Designing a minibinder against a DUF2846 protein

A phenylalanine in a loop, flanked by leucine and alanine, marks this site on a DUF2846 domain-containing protein from Pseudomonadota. The binder has 68 residues and faces the site with two helices and a loop. All structures and binding effects here are computed, not measured.

Target: MIKSITFFALTTLGAILTGCAAPGPQFTGLQGVPQGSAELIVYRKSALFASGHTMPLLIDGNKVGELYNGSYFQQQLSPGNHSIKVTTGGLGKSAEATVQLAPGARKFLHLDFPTGPLANSFFVGVTLEERGEAMALEDLKNLSSAKPPAAVK

Starting binder: DEEEREERLDFFLSDFRNTFEELSKIGDKGLLKRLIKEYREYFKNIPEGNEYYKEFKKEFEKVKKVLQ

Co-folded model of the target and the binder:
């Protein structure tokens, strides 16, 4: 299989180059979701494109953190419907998604910069797309946590 | 619309320049090649006569000089 050296270097360089390094630890795996709760993971893969920009994440209208280059945001939520929004600070179109979380469920949202016809207008925004667990775990391997600013201490 | 498009393009041009500067400090030519590749992927369908593509092409040439 392809060596991961480039991915590791890209993730590290992306965080260093932006000066907006994700503050938390590298992803190590999933834990159980309590039956009375649910979990959402929103993640942004490492890239050199737009590496210097962080993007506010809102859940149900409340800013809960920012998505750094090569980062993930993990949050336990109440079961039910939640509105997820990622903004670009006014530089491009925001992404919005509604997720329905059953008790004990976990869902993954992938933040991406679309290419192809949408990108050829110079009107770059972001998208949120749900990913299955197997694909999301592969994407998460080298990402660092974007932990909420008010966590710990 | 056109004002929003210009602001976004200016952002990405600035971000490209900053990333190029930082990668040049590291001296990893593989990452510089990847920088060009990633930006070209997002702009590959834009006409070469477009003014913003011309600006990016000038920046790409600066990176290529470092790669030589």
């Amino acid at each position: 299989m392809i060596k991961s050296i480039t991915f590791f270097a890209l993730t590290t360089l992306g965080a260093i180059l932006t000066g907006c390094a994700a503050p938390g630890p590298q992803f190590t795996g999933l834990q159980g979701v309590p039956q009375g709760s649910a979990e959402l993971i929103v993640y942004r893969k490492s890239a050199l494109f737009a590496s210097g920009h962080t993007m506010p994440l809102l859940i149900d209208g409340n800013k809960v953190g920012e998505l750094y280059n090569g980062s993930y945001f993990q949050q336990q939520l109440s079961p039910g419907n939640h509105s997820i929004k990622v903004t670009t600070g006014g530089l491009g179109k925001s992404a919005e998604a509604t997720v329905q979380l059953a008790p004990g469920a976990r869902k993954f949202l992938h933040l991406d910069f679309p290419t192809g016809p949408l990108a050829n207008s110079f009107f770059v925004g972001v998208t949120l797309e749900e990913r299955g667990e197997a694909m999301a775990l592969e994407d998460l391997k080298n990402l660092s946590s974007a932990k909420p600013p008010a966590a710990v201490k | 619309d056109e004002e929003e498009r210009e602001e976004r393009l200016d952002f990405f041009l600035s971000d490209f320049r900053n990333t190029f500067e930082e990668l040049s400090k590291i001296g990893d030519k593989g990452l510089l090649k990847r920088l060009i590749k990633e930006y070209r992927e997002y702009f590959k369908n834009i006409p070469e006569g477009n003014e913003y593509y011309k600006e990016f092409k000038k920046e790409f040439e600066k990176v290529k000089k470092v790669l030589q």

Every substitution is in the binder. Each mutant is made from, and compared with, the running best, initially the starting binder.

Q: Asp15, in helix 1, hydrogen-bonds to the backbone of target Ala50 and Gly52. Phe43, in helix 2, rests on target Phe122. What is the predicted impact of Asp15 to Ser with Phe43 to Arg?

A: Binding strength is predicted to decrease, and no reliable pose emerges. Trading an aromatic contact for a charge may be costly, but the serine could also contribute.

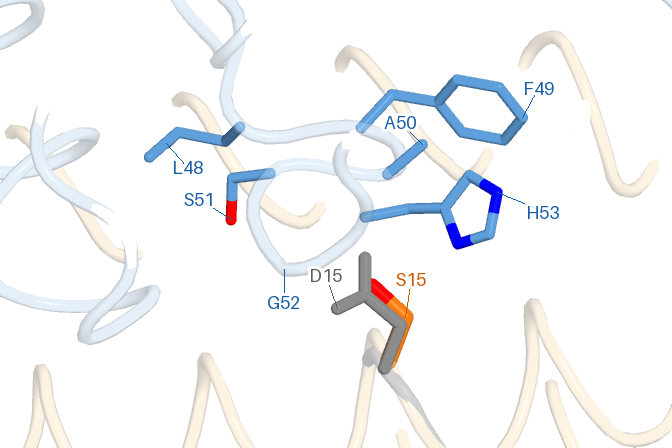
Asp15 to Ser near target Ala50 and Gly52, with the old side chain gray, the new one orange and target residues blue. Here and below, any dashes link polar atoms that lie close in one sampled model; the discussion ignores those that don't recur across predictions.

Q: Tyr42, in helix 2, touches target Phe49 and Thr115 and hydrogen-bonds to the backbone of Phe113. Does Tyr42 to His favour or disfavour binding?

A: It favours predicted binding and is carried forward. Histidine gives up that bond but lies against all three residues, suggesting that a smaller ring fits better.

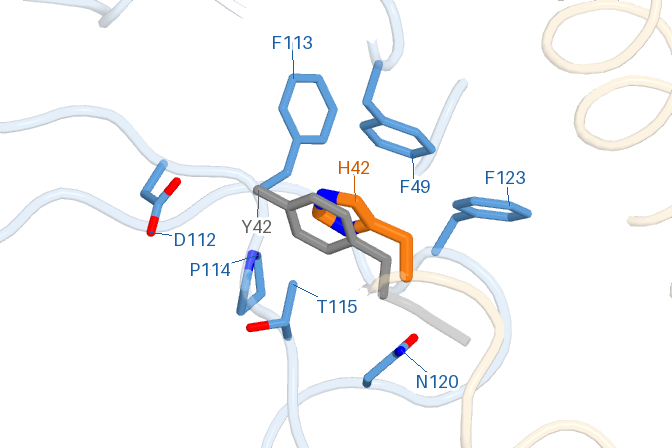
Tyr42 to His among target Phe49, Phe113 and Thr115.

Q: Glu21, in helix 1, has no lasting target contact. Tyr39, in helix 2, touches target Phe49 and hydrogen-bonds to the backbone of Ala50. Do Glu21 to Lys and Tyr39 to Phe improve or worsen binding?

A: They greatly worsen predicted binding, leaving the pose uncertain. The missing hydroxyl is a likely cause, though this mutant cannot exclude the charge reversal.

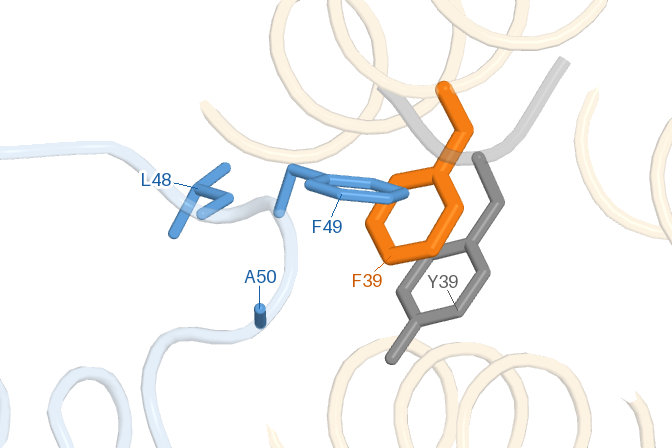
Tyr39 to Phe beside target Phe49 and Ala50.

Q: Asn45, in the binder's loop, grazes target Gly116 and Pro117. Is Asn45 to Glu predicted to improve on the running best?

A: No, it is a step backward. The pose shifts, residue 45 forms a backbone hydrogen bond with target Ser121, and binder Arg5 and Pro47 reach target Phe122. These gains leave the decline unexplained.

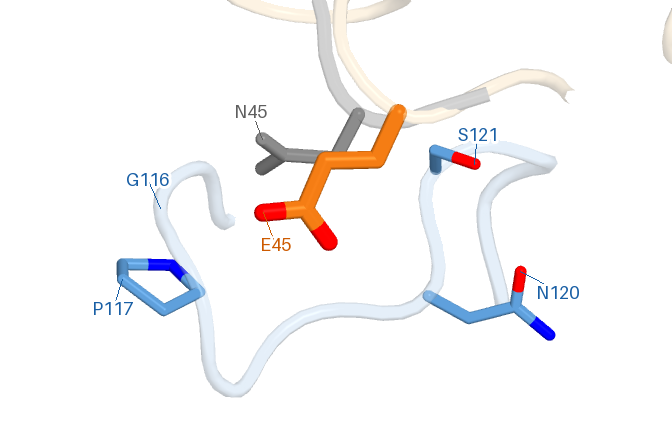
Asn45 to Glu near target Gly116, Pro117 and Ser121.

Q: Phe12, in helix 1, contacts target Phe49, Leu91 and Phe123, while His42 meets target Phe49, Phe113 and Thr115. Do Phe12 to Met and His42 to Tyr render the binder less effective?

A: Yes, much less effective by prediction, with no dependable pose. Tyr42 allowed a pose earlier, so suspicion falls on the flexible methionine replacing a ring, although its effect is not isolated.

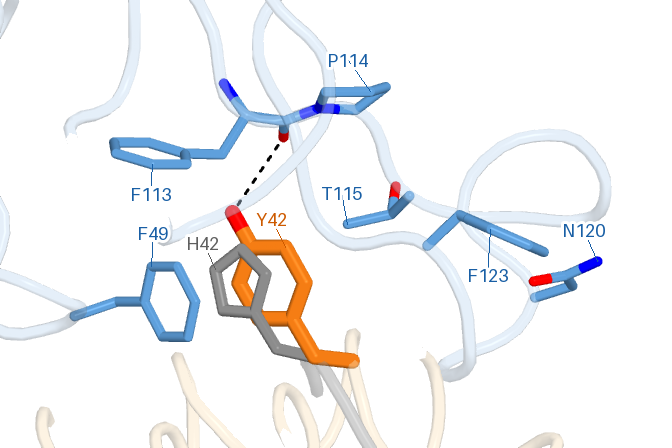
His42 to Tyr among target Phe49, Phe113 and Thr115.

Q: Glu38, in helix 2, touches target Ala47 and Leu48 and hydrogen-bonds to the backbone of Leu48 and Phe49. Identify the impact of Glu38 to Gln.

A: Predicted binding strength decreases. Glutamine keeps both bonds but leaves Ala47, and the pose shifts, breaking the bond from binder Thr19 to target Ser51. A charged carboxylate may hold this backbone more firmly than an amide.

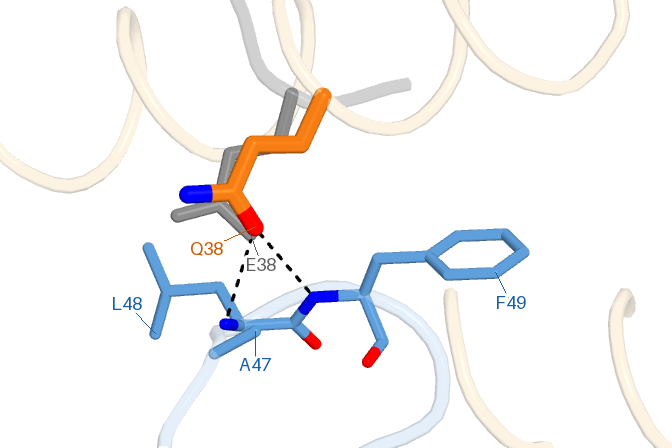
Glu38 to Gln beside target Ala47, Leu48 and Phe49.

Q: Leu35, in helix 2, presses against target Leu48. Comment on whether Leu35 to Val favours or disfavours binding.

A: It strongly disfavours predicted binding, and no convincing pose is found. Valine is shorter and less suited to helices, so it probably supports this hydrophobic contact poorly.

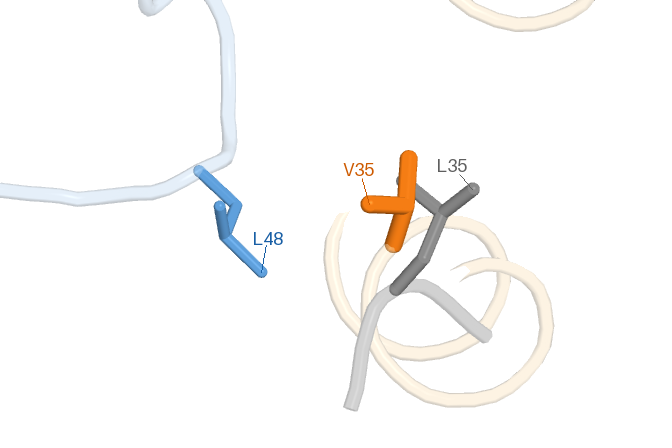
Leu35 to Val beside target Leu48.

Q: Phe11, in helix 1, touches target Leu91. Asp15 touches target Ala50 and now hydrogen-bonds to the backbone of Ser51 and Gly52. Can you tell whether Phe11 to His with Asp15 to Leu improves or worsens binding?

A: The pair improves predicted binding, and both are kept. His11 stays on Leu91, while Leu15 covers target Ala50, Gly52, His53 and Leu91. Broader nonpolar packing may outweigh the lost bonds, though the credit cannot be divided.

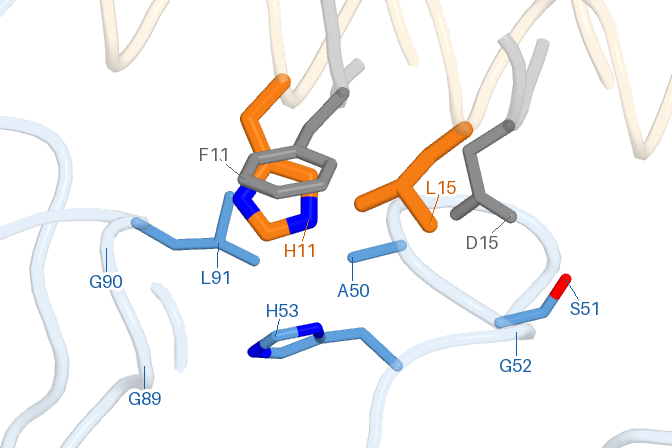
Asp15 to Leu and Phe11 to His near target Ala50, Gly52, His53 and Leu91.

Q: Tyr39 still touches target Phe49 and bonds to the backbone of Ala50. Is Tyr39 to Phe alone predicted to be an improvement?

A: No, it is a large step backward, with no trustworthy pose. Only the hydroxyl is removed, which points to its hydrogen bond as an anchor.

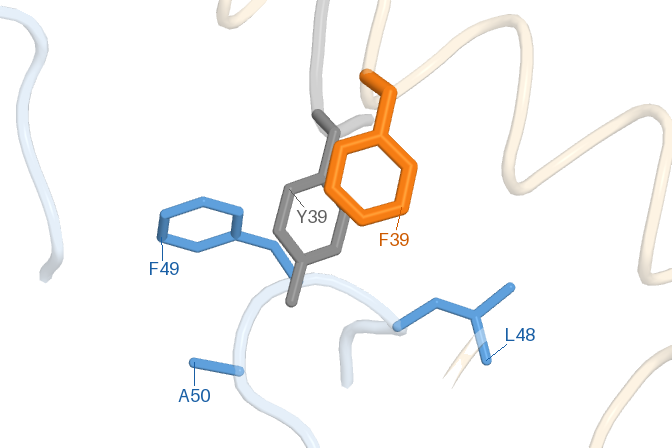
Tyr39 to Phe near target Leu48, Phe49 and Ala50.

Q: Arg5, in helix 1, touches target Phe123, and Leu31, in helix 2, just brushes target Leu48. Do Arg5 to Ile and Leu31 to Lys make the binder less effective?

A: No, it is predicted to be more effective, and both are carried forward. Ile5 meets target Phe122, Lys31 lies against Leu48, and binder Glu41 and Asn45 gain contacts with target Thr115 and Asn120. Isoleucine suits an aromatic neighbour and lysine's long stem can cover leucine, so either may help.

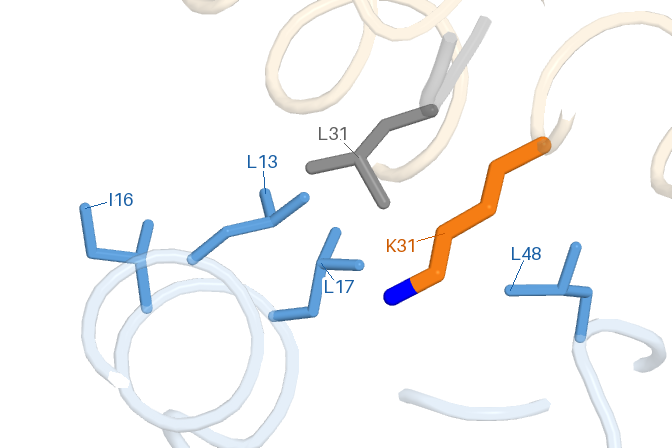
Leu31 to Lys near target Leu17 and Leu48.

Q: Glu48, in the binder's loop, makes no steady target contact, while Tyr39 holds target Phe49 and Ala50. What is the impact of Tyr39 to Phe with Glu48 to Lys?

A: Predicted binding strength decreases sharply, and the pose is unresolved. Losing the hydroxyl is enough to do this, so little can be inferred about the lysine.

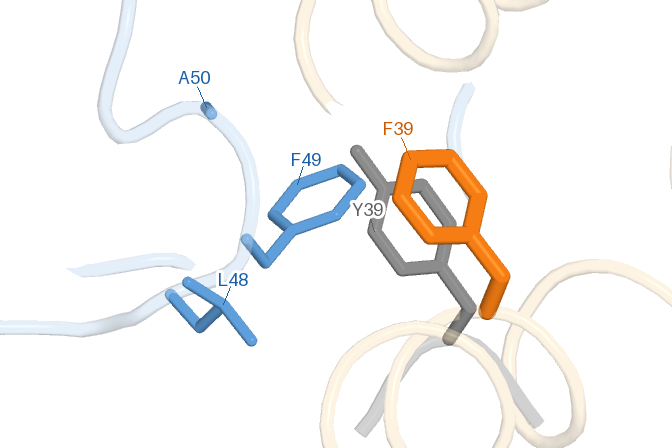
Tyr39 to Phe next to target Phe49 and Ala50.

Q: Thr19, in helix 1, hydrogen-bonds to target Ser51. Does Thr19 to Ile favour or disfavour binding?

A: It heavily disfavours predicted binding and yields no reliable pose. Isoleucine is also branched, but it is larger and lacks a hydroxyl, so it probably crowds the serine or leaves it unpaired.

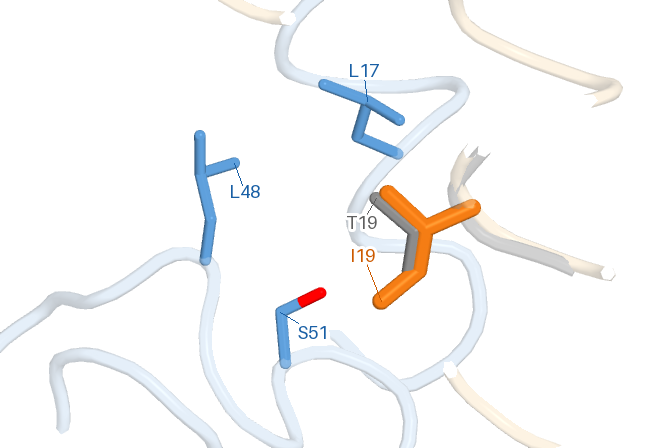
Thr19 to Ile near target Leu48 and Ser51.

Q: Leu15 covers target Ala50, Gly52, His53 and Leu91, and Glu41, in helix 2, touches target Thr115. Do Leu15 to Gln and Glu41 to Asn improve or worsen binding?

A: They worsen predicted binding considerably. Gln15 only skims Ala50 and Gly52, Asn41 hardly reaches Thr115, and binder Thr19 loses its bond to target Ser51. Thinner packing at either position could be responsible.

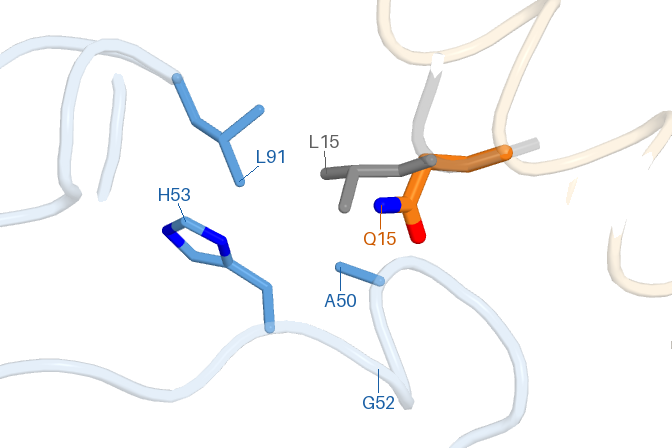
Leu15 to Gln near target Ala50, Gly52, His53 and Leu91.

Q: His11 and Leu15 share target Leu91, with Leu15 also spanning Ala50, Gly52 and His53. Is His11 to Phe with Leu15 to Asp predicted to improve on the running best?

A: No, it is a major step backward. Phe11 touches target His53 and Leu91, but Asp15 retains only Ala50, bonding to its backbone. This reversal supports the value of the earlier pair without separating its members.

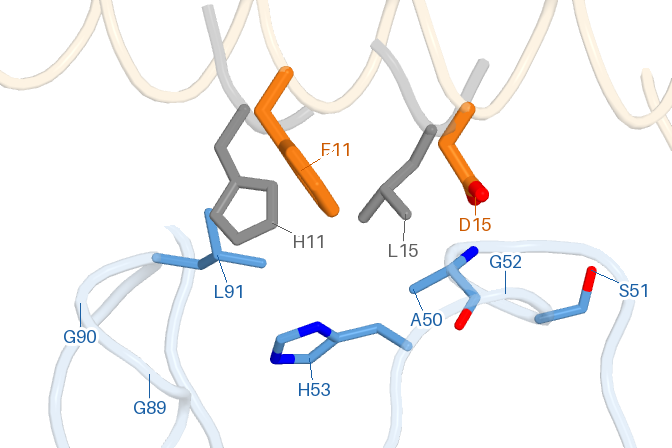
Leu15 to Asp and His11 to Phe near target Ala50, His53 and Leu91.

Q: Asn45 now touches target Asn120 and hydrogen-bonds to the backbone of Ala119, while Leu15 spans its usual patch. Do Leu15 to Asp and Asn45 to Ser render the binder less effective?

A: Yes, it is predicted to be less effective. Asp15 touches target Ala50 and His53 and bonds to the Gly52 backbone, but misses Leu91. Ser45 bonds to the backbone of target Phe122. The pattern fits a nonpolar preference at 15, though serine may share the blame.

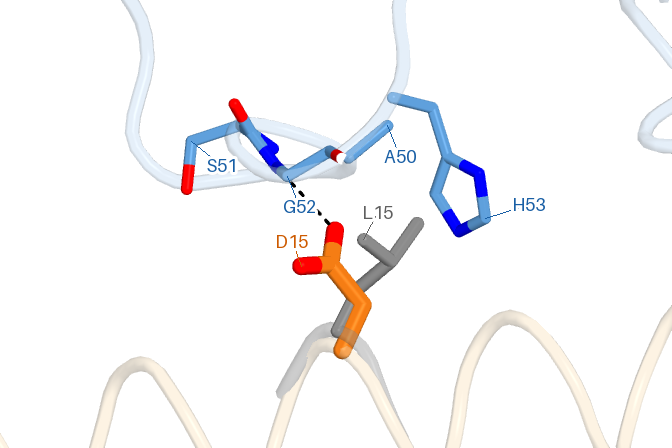
Leu15 to Asp beside target Ala50, Gly52 and His53.

Q: His11 rests on target Leu91, and Thr19 bonds to target Ser51. Identify the impact of His11 to Phe with Thr19 to Ile.

A: Predicted binding strength falls steeply, with no credible pose. Ile19 does this alone, so the role of Phe11 remains unclear.

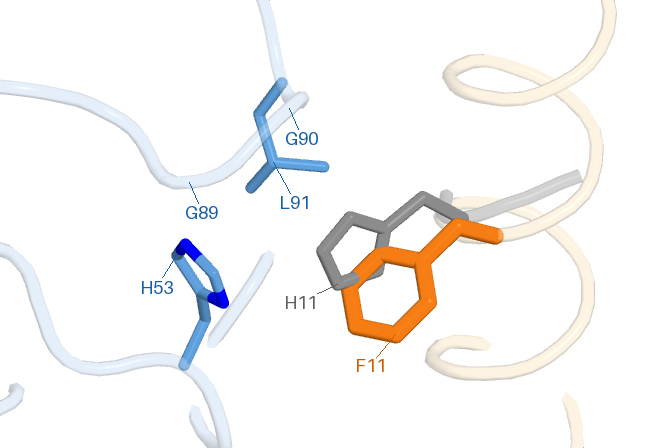
His11 to Phe near target His53 and Leu91.

Q: His11 touches target Leu91, and Lys44, in the binder's loop, touches target Gly116. Do His11 to Gln and Lys44 to Glu favour or disfavour binding?

A: They are predicted to do neither, and the running best stands. Gln11 contacts target Gly90 and Leu91, while Glu44 grazes target Asn120. Both positions seem tolerant, unless opposing effects cancel.

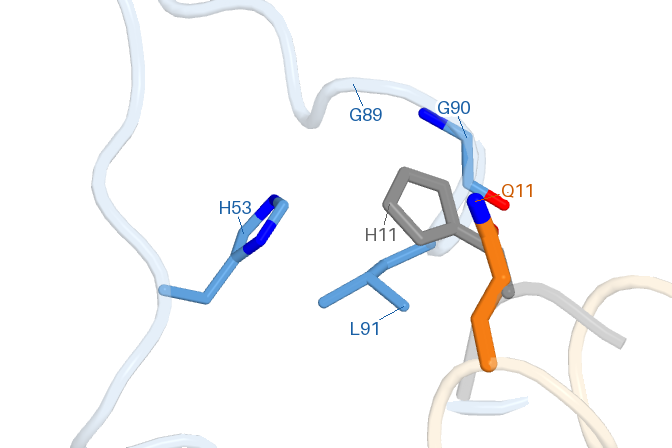
His11 to Gln near target Gly90 and Leu91.

Q: Arg34, in helix 2, lies against target Leu48. Does Arg34 to Gln improve or worsen binding?

A: Neither; it looks neutral in the prediction, and Arg34 stays. Glutamine keeps the contact, suggesting that the side chain's stem matters more than its charge.

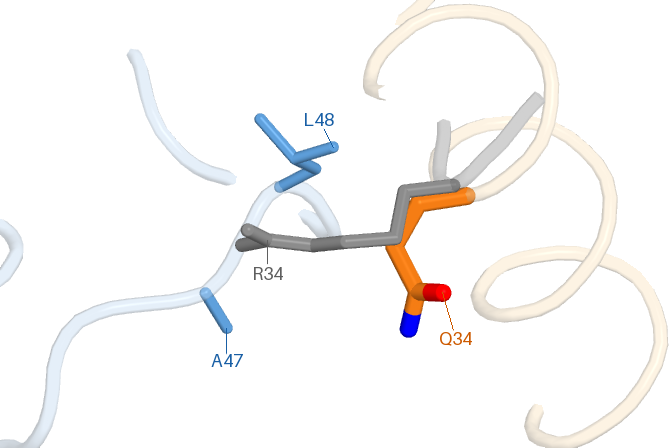
Arg34 to Gln beside target Ala47 and Leu48.

The overall best carries Arg5 to Ile, Phe11 to His, Asp15 to Leu, Leu31 to Lys and Tyr42 to His. It is predicted to bind far better than the starting binder, with a confidently modelled interface.

Final binder: DEEEIEERLDHFLSLFRNTFEELSKIGDKGKLKRLIKEYREHFKNIPEGNEYYKEFKKEFEKVKKVLQ

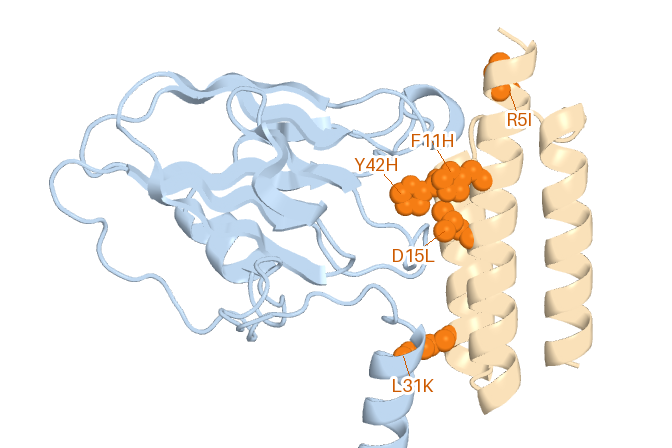
The final complex, with the target pale blue, the binder pale orange and the changed side chains as orange spheres.

The predictions favour a binder that grips the target loop from Ala47 to His53 with precisely placed polar groups: the Tyr39 hydroxyl on the Ala50 backbone, the Thr19 hydroxyl on Ser51, and the Glu38 carboxylate on the Leu48 and Phe49 backbone. Around these, they favour Leu35 against target Leu48 and the compact His42 ring among target Phe49, Phe113 and Thr115.

On evidence from paired substitutions only, they also favour leucine at 15 reaching target Leu91, aromatic rings at 12 and 43 against target Phe49, and Ile5 with Lys31 at the edges. Binder positions 11, 34 and 44 appear to accept other polar side chains. The changes to avoid are removing either anchoring hydroxyl, neutralising Glu38, shortening Leu35, placing glutamate at 45 and, probably, making position 15 polar.